Mutating a nanobody against a DUF4156 domain-containing protein

The starting design is a 113-residue nanobody that finds no reliable position on its target, a DUF4156 domain-containing protein from Roseobacteraceae. All structures and effects here are computed, and none has been checked by experiment.

Target sequence: MKLAVAGVVALGVLAGCTDSQNRIAFDGQYFRTKVSKVDKQRHVFTVRIRDVARSLDGAREAGRHAGVSYCVENYGSSKITWAVGPDTPPEELQIVDNTLVFQGVCPQL

Starting nanobody: EVQLVESGGGVVQPGGSLRLSCVASRIPISIHVMAWYRQTPGNQRDWLATIFVNGNTRYADSVKGRFTVSRDNAKNTVYLQMNSLRPEDTALYYCRDKLLGYWGQGTLVTVSS

Computed backbone of the complex, before any changes:
């Protein structure tokens, strides 16, 4: 049961996250993003940005926006320390299956 | 306090191999992006390799095919296997926790005949 539900995660992403009235374009393209906490430490997070082939520059900015939104919502601050992030040189980025992955840390108060 | 301790450096002939280790304390490397850099006198530290949380890796063009980064989460250790070493690989080698920005003290590798 649990594994099959995980396999259809795409359906769970549709709610609110893909509402075209609230979508923001980056470099003229739309990207699906997912922000997850790392382990049990909410201030450490990953961002997954799908459809990177549409525009790498756009995907970088979509990921920046997602990380900023996450840290503002949870910590009231947009100051992020990126391990791998929107300004990381392209050769150092992780892109697998058309998905870009960032990792960062929100400020702690 | 977080510490990264590199070891395994030494003197080796061209074409030889070395395996560097980076033992981390007070951080679980299993959830941190970890990387290797090297520095020659008078120059900035050059990025060499990154190992991501999911185990995927990336390499600088200068070392691709010769160097391999890996980790052992149970030992909280990151490795750099260096093969086909060349004199231009002579440098001080640093491990870095990219998530929190910590650096190790470095281990010296000298490649000379």
């Amino acid at each position: 049961m649990k594994l099959a539900v995980a396999g259809v995660v795409a359906l769970g992403v549709l709610a609110g996250c893909t509402d075209s009235q609230n979508r923001i374009a980056f470099d003229g393209q739309y990207f699906r993003t997912k922000v997850s906490k790392v382990d049990k430490q909410r201030h450490v997070f990953t961002v997954r940005i799908r459809d990177v082939a549409r525009s790498l520059d756009g995907a970088r900015e979509a990921g920046r926006h997602a990380g900023v939104s996450y840290c503002v919502e949870n910590y009231g601050s947009s100051k992020i320390t990126w391990a791998v992030g929107p300004d990381t040189p392209p050769e150092e980025l992780q892109i697998v299956d058309n998905t870009l992955v960032f990792q960062g840390v929100c400020p702690q108060l | 306090e977080v510490q990264l301790v590199e070891s395994g450096g030494g003197v080796v002939q061209p074409g030889g191999s070395l395996r560097l280790s980076c033992v981390a304390s007070r951080i679980p490397i299993s959830i941190h992006v970890m990387a290797w850099y090297r520095q020659t006198p008078g120059n900035q530290r050059d990025w060499l390799a990154t190992i991501f949380v999911n185990g995927n890796t990336r390499y600088a063009d200068s070392v691709k095919g010769r160097f391999t980064v890996s980790r052992d989460n149970a030992k909280n250790t990151v490795y750099l296997q260096m093969n086909s070493l060349r004199p231009e690989d002579t440098a001080l080698y640093y491990c870095r926790d990219k998530l929190l920005g910590y650096w190790g003290q470095g281990t010296l590798v000298t490649v000379s005949s």

Residues are numbered sequentially along each chain, not by an antibody scheme. Every mutation is in the nanobody, and each mutant is compared with the baseline, the best design so far.

The first mutant is Asn56Tyr, in CDR2, where the asparagine has no dependable contacts because the starting pose is uncertain. The mutation is predicted to stabilize the complex. The nanobody now settles on the target, with Tyr56 lying against Gln94 and Val96 of a target strand. A broad ring can probably cover these side chains as a small amide cannot. This mutant becomes the baseline.

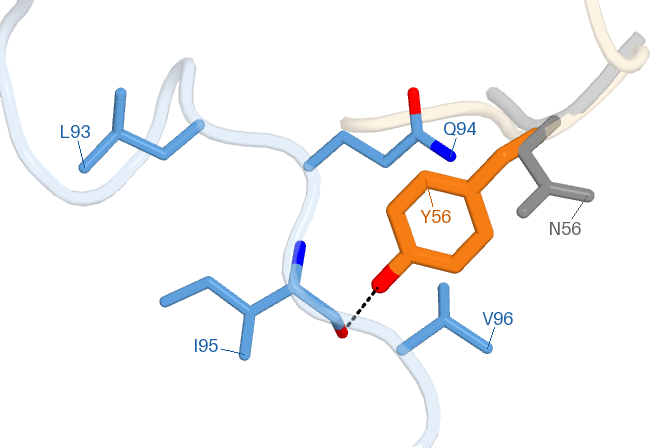
Asn56Tyr beside target Gln94 and Val96, with the old side chain in gray, the new one in orange and target residues in blue. Only one of the repeated predictions is pictured each time, with dashes for its possible hydrogen bonds; the text goes by what most predictions agree on, which may be fewer bonds.

Tyr56Arg replaces that ring, which rests on target Gln94 and Val96, with a long, positively charged side chain. This is computed to be strongly unfavorable, and the pose becomes uncertain again. Arginine has the reach, but its flexible chain and charged tip may make a poor cover for valine. Tyr56 stays.

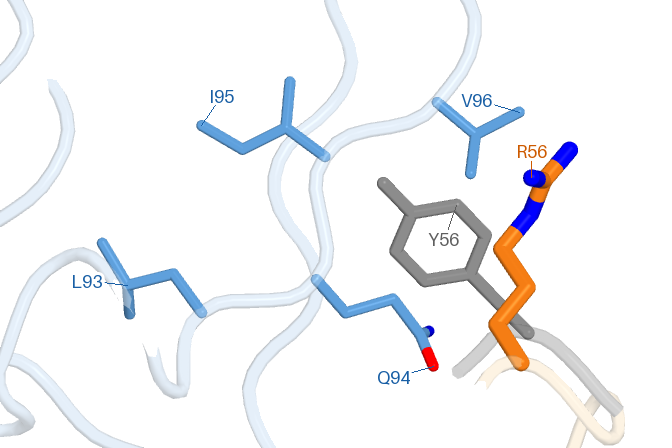
Tyr56Arg with target residues Leu93 through Val96.

Arg58Glu reverses a charge in CDR2. The arginine hydrogen-bonds to the backbone of target Glu91 and Leu93 and leans on Glu91. The mutation is predicted to destabilize the complex severely, leaving no trustworthy pose. Glutamate cannot donate hydrogen bonds to backbone carbonyls, and it is probably repelled by target Glu91 and Glu92. The baseline keeps Arg58.

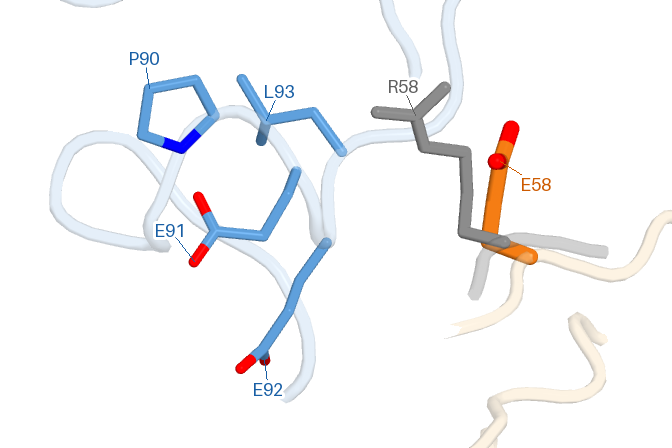
Arg58Glu with target Pro90, Glu91, Glu92 and Leu93.

In CDR3, Leu99Ile alters a side chain nestled against target Val44, Ala83, Gln103 and Val105. The computed effect is highly unfavorable, and the nanobody has no clear placement. The two residues are equal in size and similarly hydrophobic, so the site likely depends on shape, with isoleucine branching too near the backbone. Leu99 is retained.

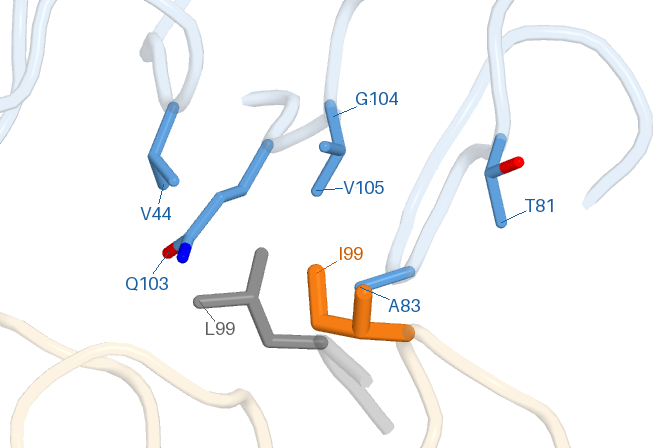
Leu99Ile among target Val44, Ala83, Gln103 and Val105.

His32Leu changes a CDR1 residue that only grazes target Gln103. It is predicted to destabilize the complex, and the pose is no longer well defined. So light a contact does not explain the loss, though histidine may help shape its loop. The mutation is dropped.

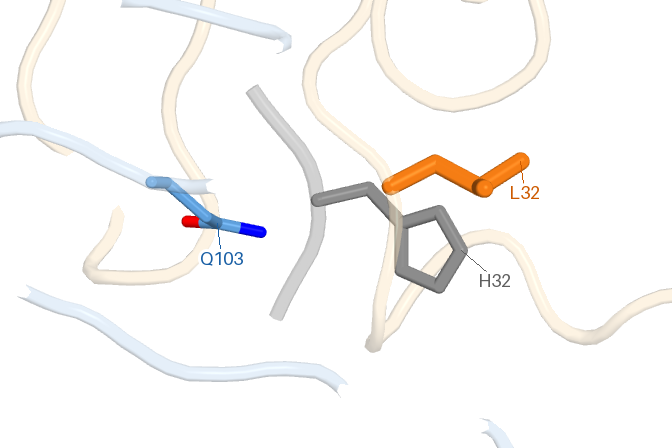
His32Leu near target Gln103.

Phe52Tyr adds a hydroxyl to the CDR2 ring that sits against target Val84 and Gln94. This is computed to be very unfavorable, with no dependable pose. The space around the ring may be too snug for an extra polar group, or offer it no partner. Phe52 remains.

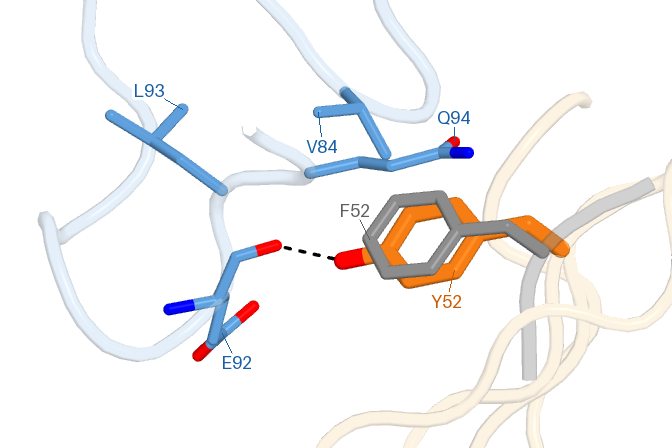
Phe52Tyr with target Val84, Glu92, Leu93 and Gln94.

Phe52Ile puts a branched aliphatic side chain in place of the same ring on target Val84 and Gln94. A large destabilization is predicted, and again the nanobody fails to settle. Taken with the tyrosine result, this suggests a need for a flat, wholly nonpolar ring. The baseline is unchanged.

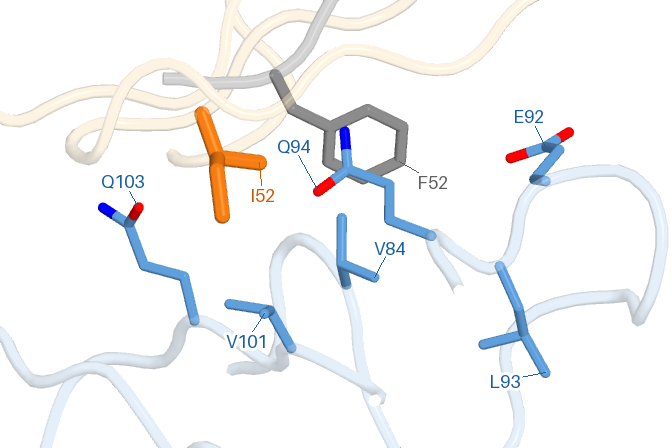
Phe52Ile with target Val84, Gln94, Gln103 and neighboring residues.

Val53Ile lengthens a CDR2 side chain that just brushes target Gln103. The mutation is computed to be favorable. Ile53 lightly touches both Thr46 and Gln103 on the target. Elsewhere, the backbone of nanobody Val33 gains a hydrogen bond to Gln103, and Leu99 now meets target Gly104. The benefit may come from a better seating of the neighboring loops more than from the isoleucine's own contacts. Ile53 joins Tyr56 in the baseline.

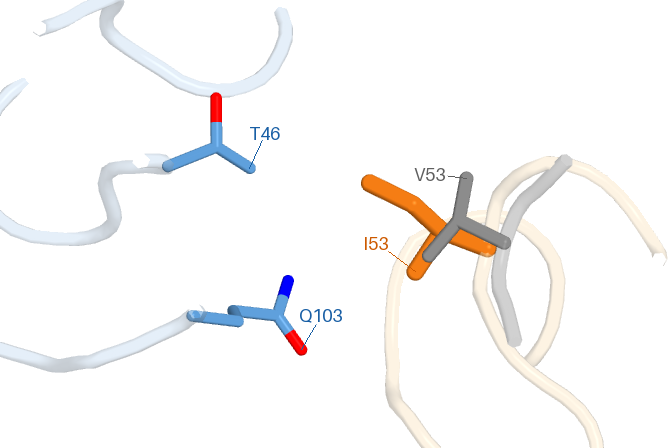
Val53Ile with target Thr46 and Gln103.

Arg58Asn puts a short, neutral amide where arginine bonds to the backbone of target Glu91 and Leu93 and rests against Glu91. The result is computed to be unfavorable. Asn58 preserves the backbone hydrogen bonds but loses the packing on Glu91, and nanobody Asn54 loses its hydrogen bond to target Gln94. Since asparagine holds a pose and glutamate does not, a donor seems to be the basic need, with arginine's length and charge adding to it. Arg58 stays.

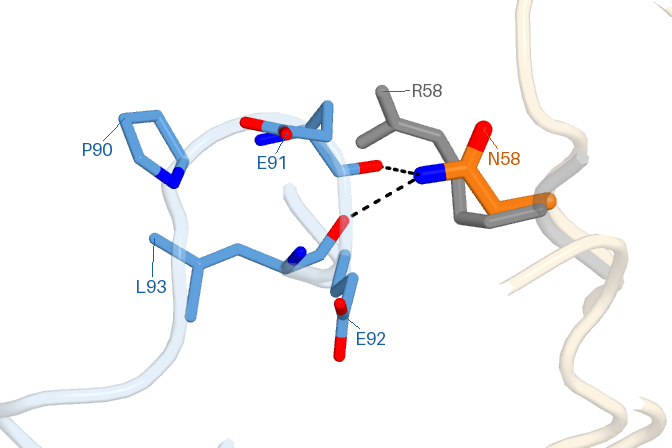
Arg58Asn with target residues Pro90 through Leu93.

His32Tyr places a larger ring at the CDR1 position that skims target Gln103. It is predicted to destabilize the complex greatly, and no reliable pose emerges. With both leucine and tyrosine faring poorly, histidine's compact, polar ring may matter, but the contacts do not show how. His32 is kept.

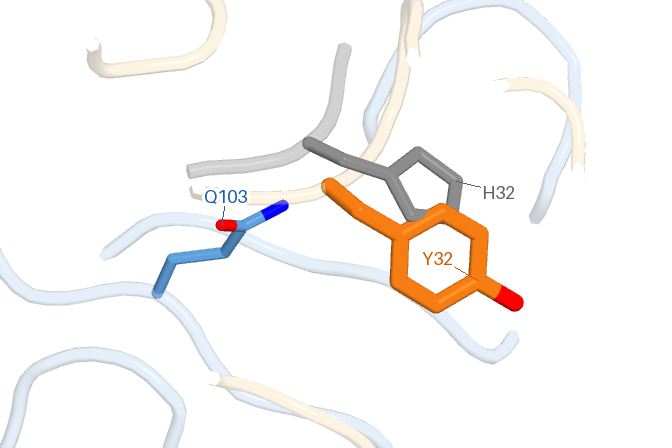
His32Tyr near target Gln103.

Leu99Tyr brings an aromatic side chain to the spot where leucine now contacts target Val44, Ala83, Gln103 and Gly104. The change is computed to be strongly unfavorable and leaves the placement unresolved. Tyrosine is probably too bulky for a site that also rejects isoleucine's different branching. The baseline retains Leu99.

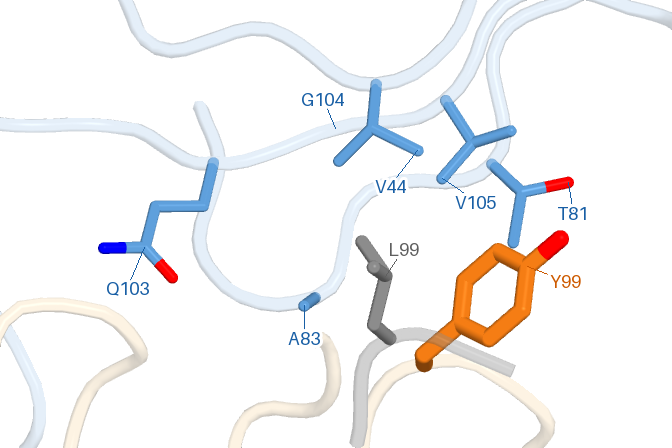
Leu99Tyr among target Val44, Ala83, Gln103 and Gly104.

Val33Leu enlarges a CDR1 residue that fits against target Ala83, Val84 and Gln103 and hydrogen-bonds to Gln103 through its backbone. The prediction is a sharp destabilization, without a settled pose. A longer side chain could hold the loop away from the target and break that backbone bond. Val33 remains.

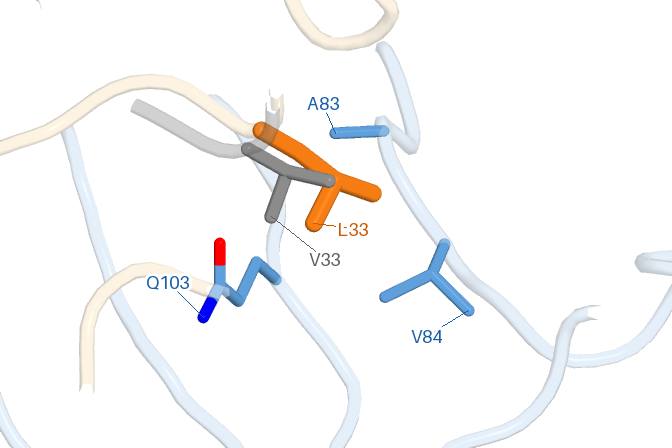
Val33Leu with target Ala83, Val84 and Gln103.

Tyr56Leu exchanges the ring on target Gln94 and Val96 for a smaller, purely hydrophobic side chain. This is computed to be highly unfavorable, and the pose loses definition. Asparagine, arginine and leucine all fall short of tyrosine here, which points to its broad aromatic face, though a role for its hydroxyl is untested. Tyr56 is kept.

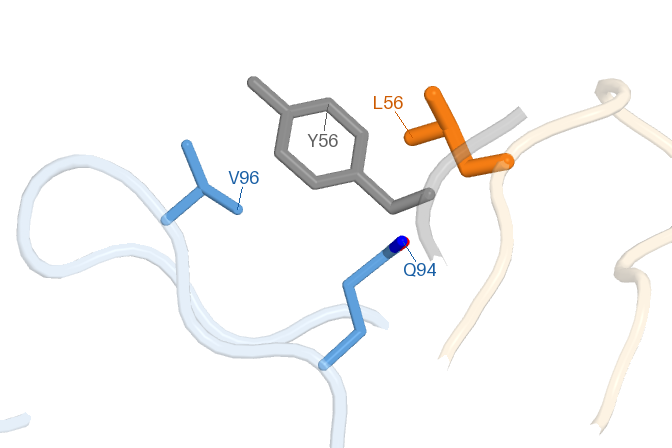
Tyr56Leu with target Gln94 and Val96.

Asn54Asp introduces a negative charge at the CDR2 residue that hydrogen-bonds to target Gln94. The mutation is predicted to stabilize the complex. Asp54 bonds to the same partner, so no new contact accounts for the gain. A carboxylate may simply accept the glutamine's hydrogen bond more strongly than an amide does. Asp54 is carried into the baseline with Ile53 and Tyr56.

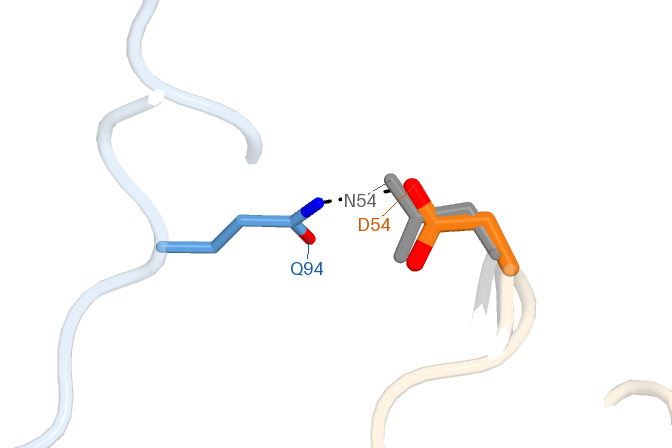
Asn54Asp with target Gln94.

Ser30Arg adds a long, basic side chain in CDR1, where serine has no consistent contact with the target. The effect is computed to be about neutral. Arg30 does form a salt bridge with target Asp39, but a pair at the rim of the interface may only repay the cost of shedding water and fixing a flexible side chain. The baseline keeps Ser30.

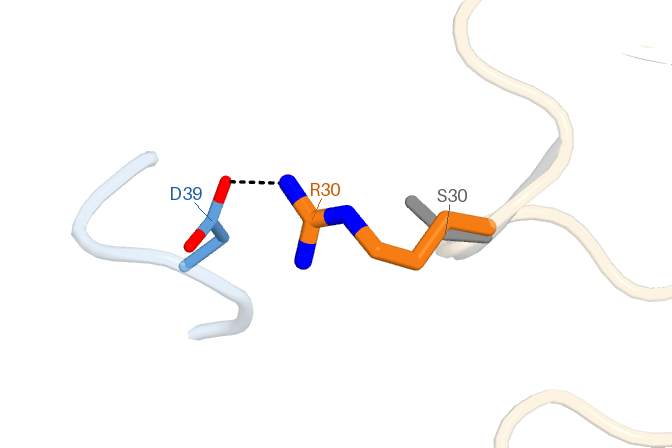
Ser30Arg with target Asp39.

Val33Tyr sets a large ring where valine touches target Ala83, Val84 and Gln103 and makes its backbone hydrogen bond to Gln103. It is predicted to destabilize the complex heavily, and the nanobody cannot be placed with confidence. As with leucine, the likely cause is too much bulk where the chains approach closely. Val33 stays.

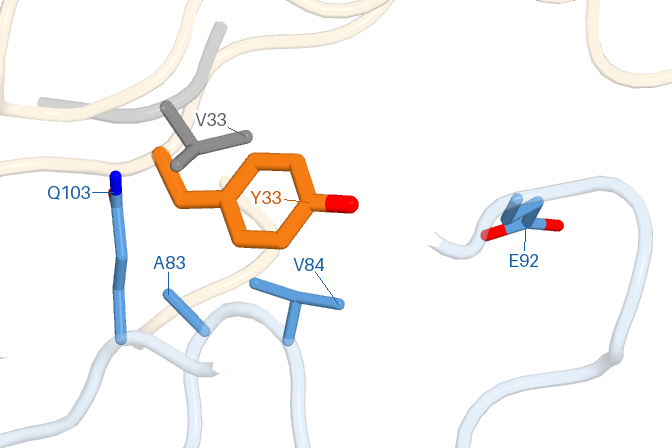
Val33Tyr with target Ala83, Val84, Glu92 and Gln103.

The best design overall carries Val53Ile, Asn54Asp and Asn56Tyr, all in CDR2. It is computed to be far more favorable than the start, although confidence in its interface is only moderate.

Final nanobody: EVQLVESGGGVVQPGGSLRLSCVASRIPISIHVMAWYRQTPGNQRDWLATIFIDGYTRYADSVKGRFTVSRDNAKNTVYLQMNSLRPEDTALYYCRDKLLGYWGQGTLVTVSS

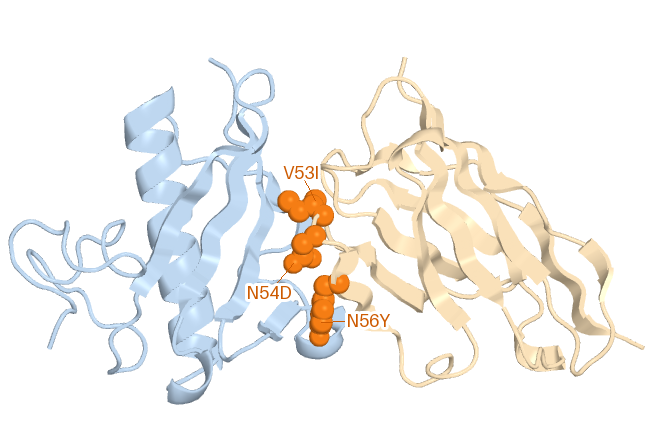
The final complex, with the target in pale blue, the nanobody in pale orange and the side chains that differ from the start as orange spheres.

The predictions favor a binder that covers the target's strands with closely fitted side chains. On the nanobody, that means a plain phenyl ring at 52 against target Val84 and Gln94, tyrosine at 56 over Gln94 and Val96, and leucine at 99 against Val44, Ala83, Gln103 and Gly104. A small valine at 33 appears to let the backbone reach target Gln103, with isoleucine at 53 and histidine at 32 preferred nearby.

For polar contacts, the predictions favor aspartate at 54 facing target Gln94, and a long, positive donor at 58 for the backbone of Glu91 and Leu93. Other modelled contacts are untested by mutation: nanobody Trp47 rests on target Glu91 and Glu92, Lys98 touches Ala83 and forms a salt bridge with Glu92, and Ile31 meets Val38 while bonding to Gln103 through its backbone.

The predictions argue against a negative charge at 58, extra bulk at 33, loss of the ring at 52 or 56, and even conservative swaps at 52 and 99. A peripheral salt bridge to target Asp39 brings no computed gain.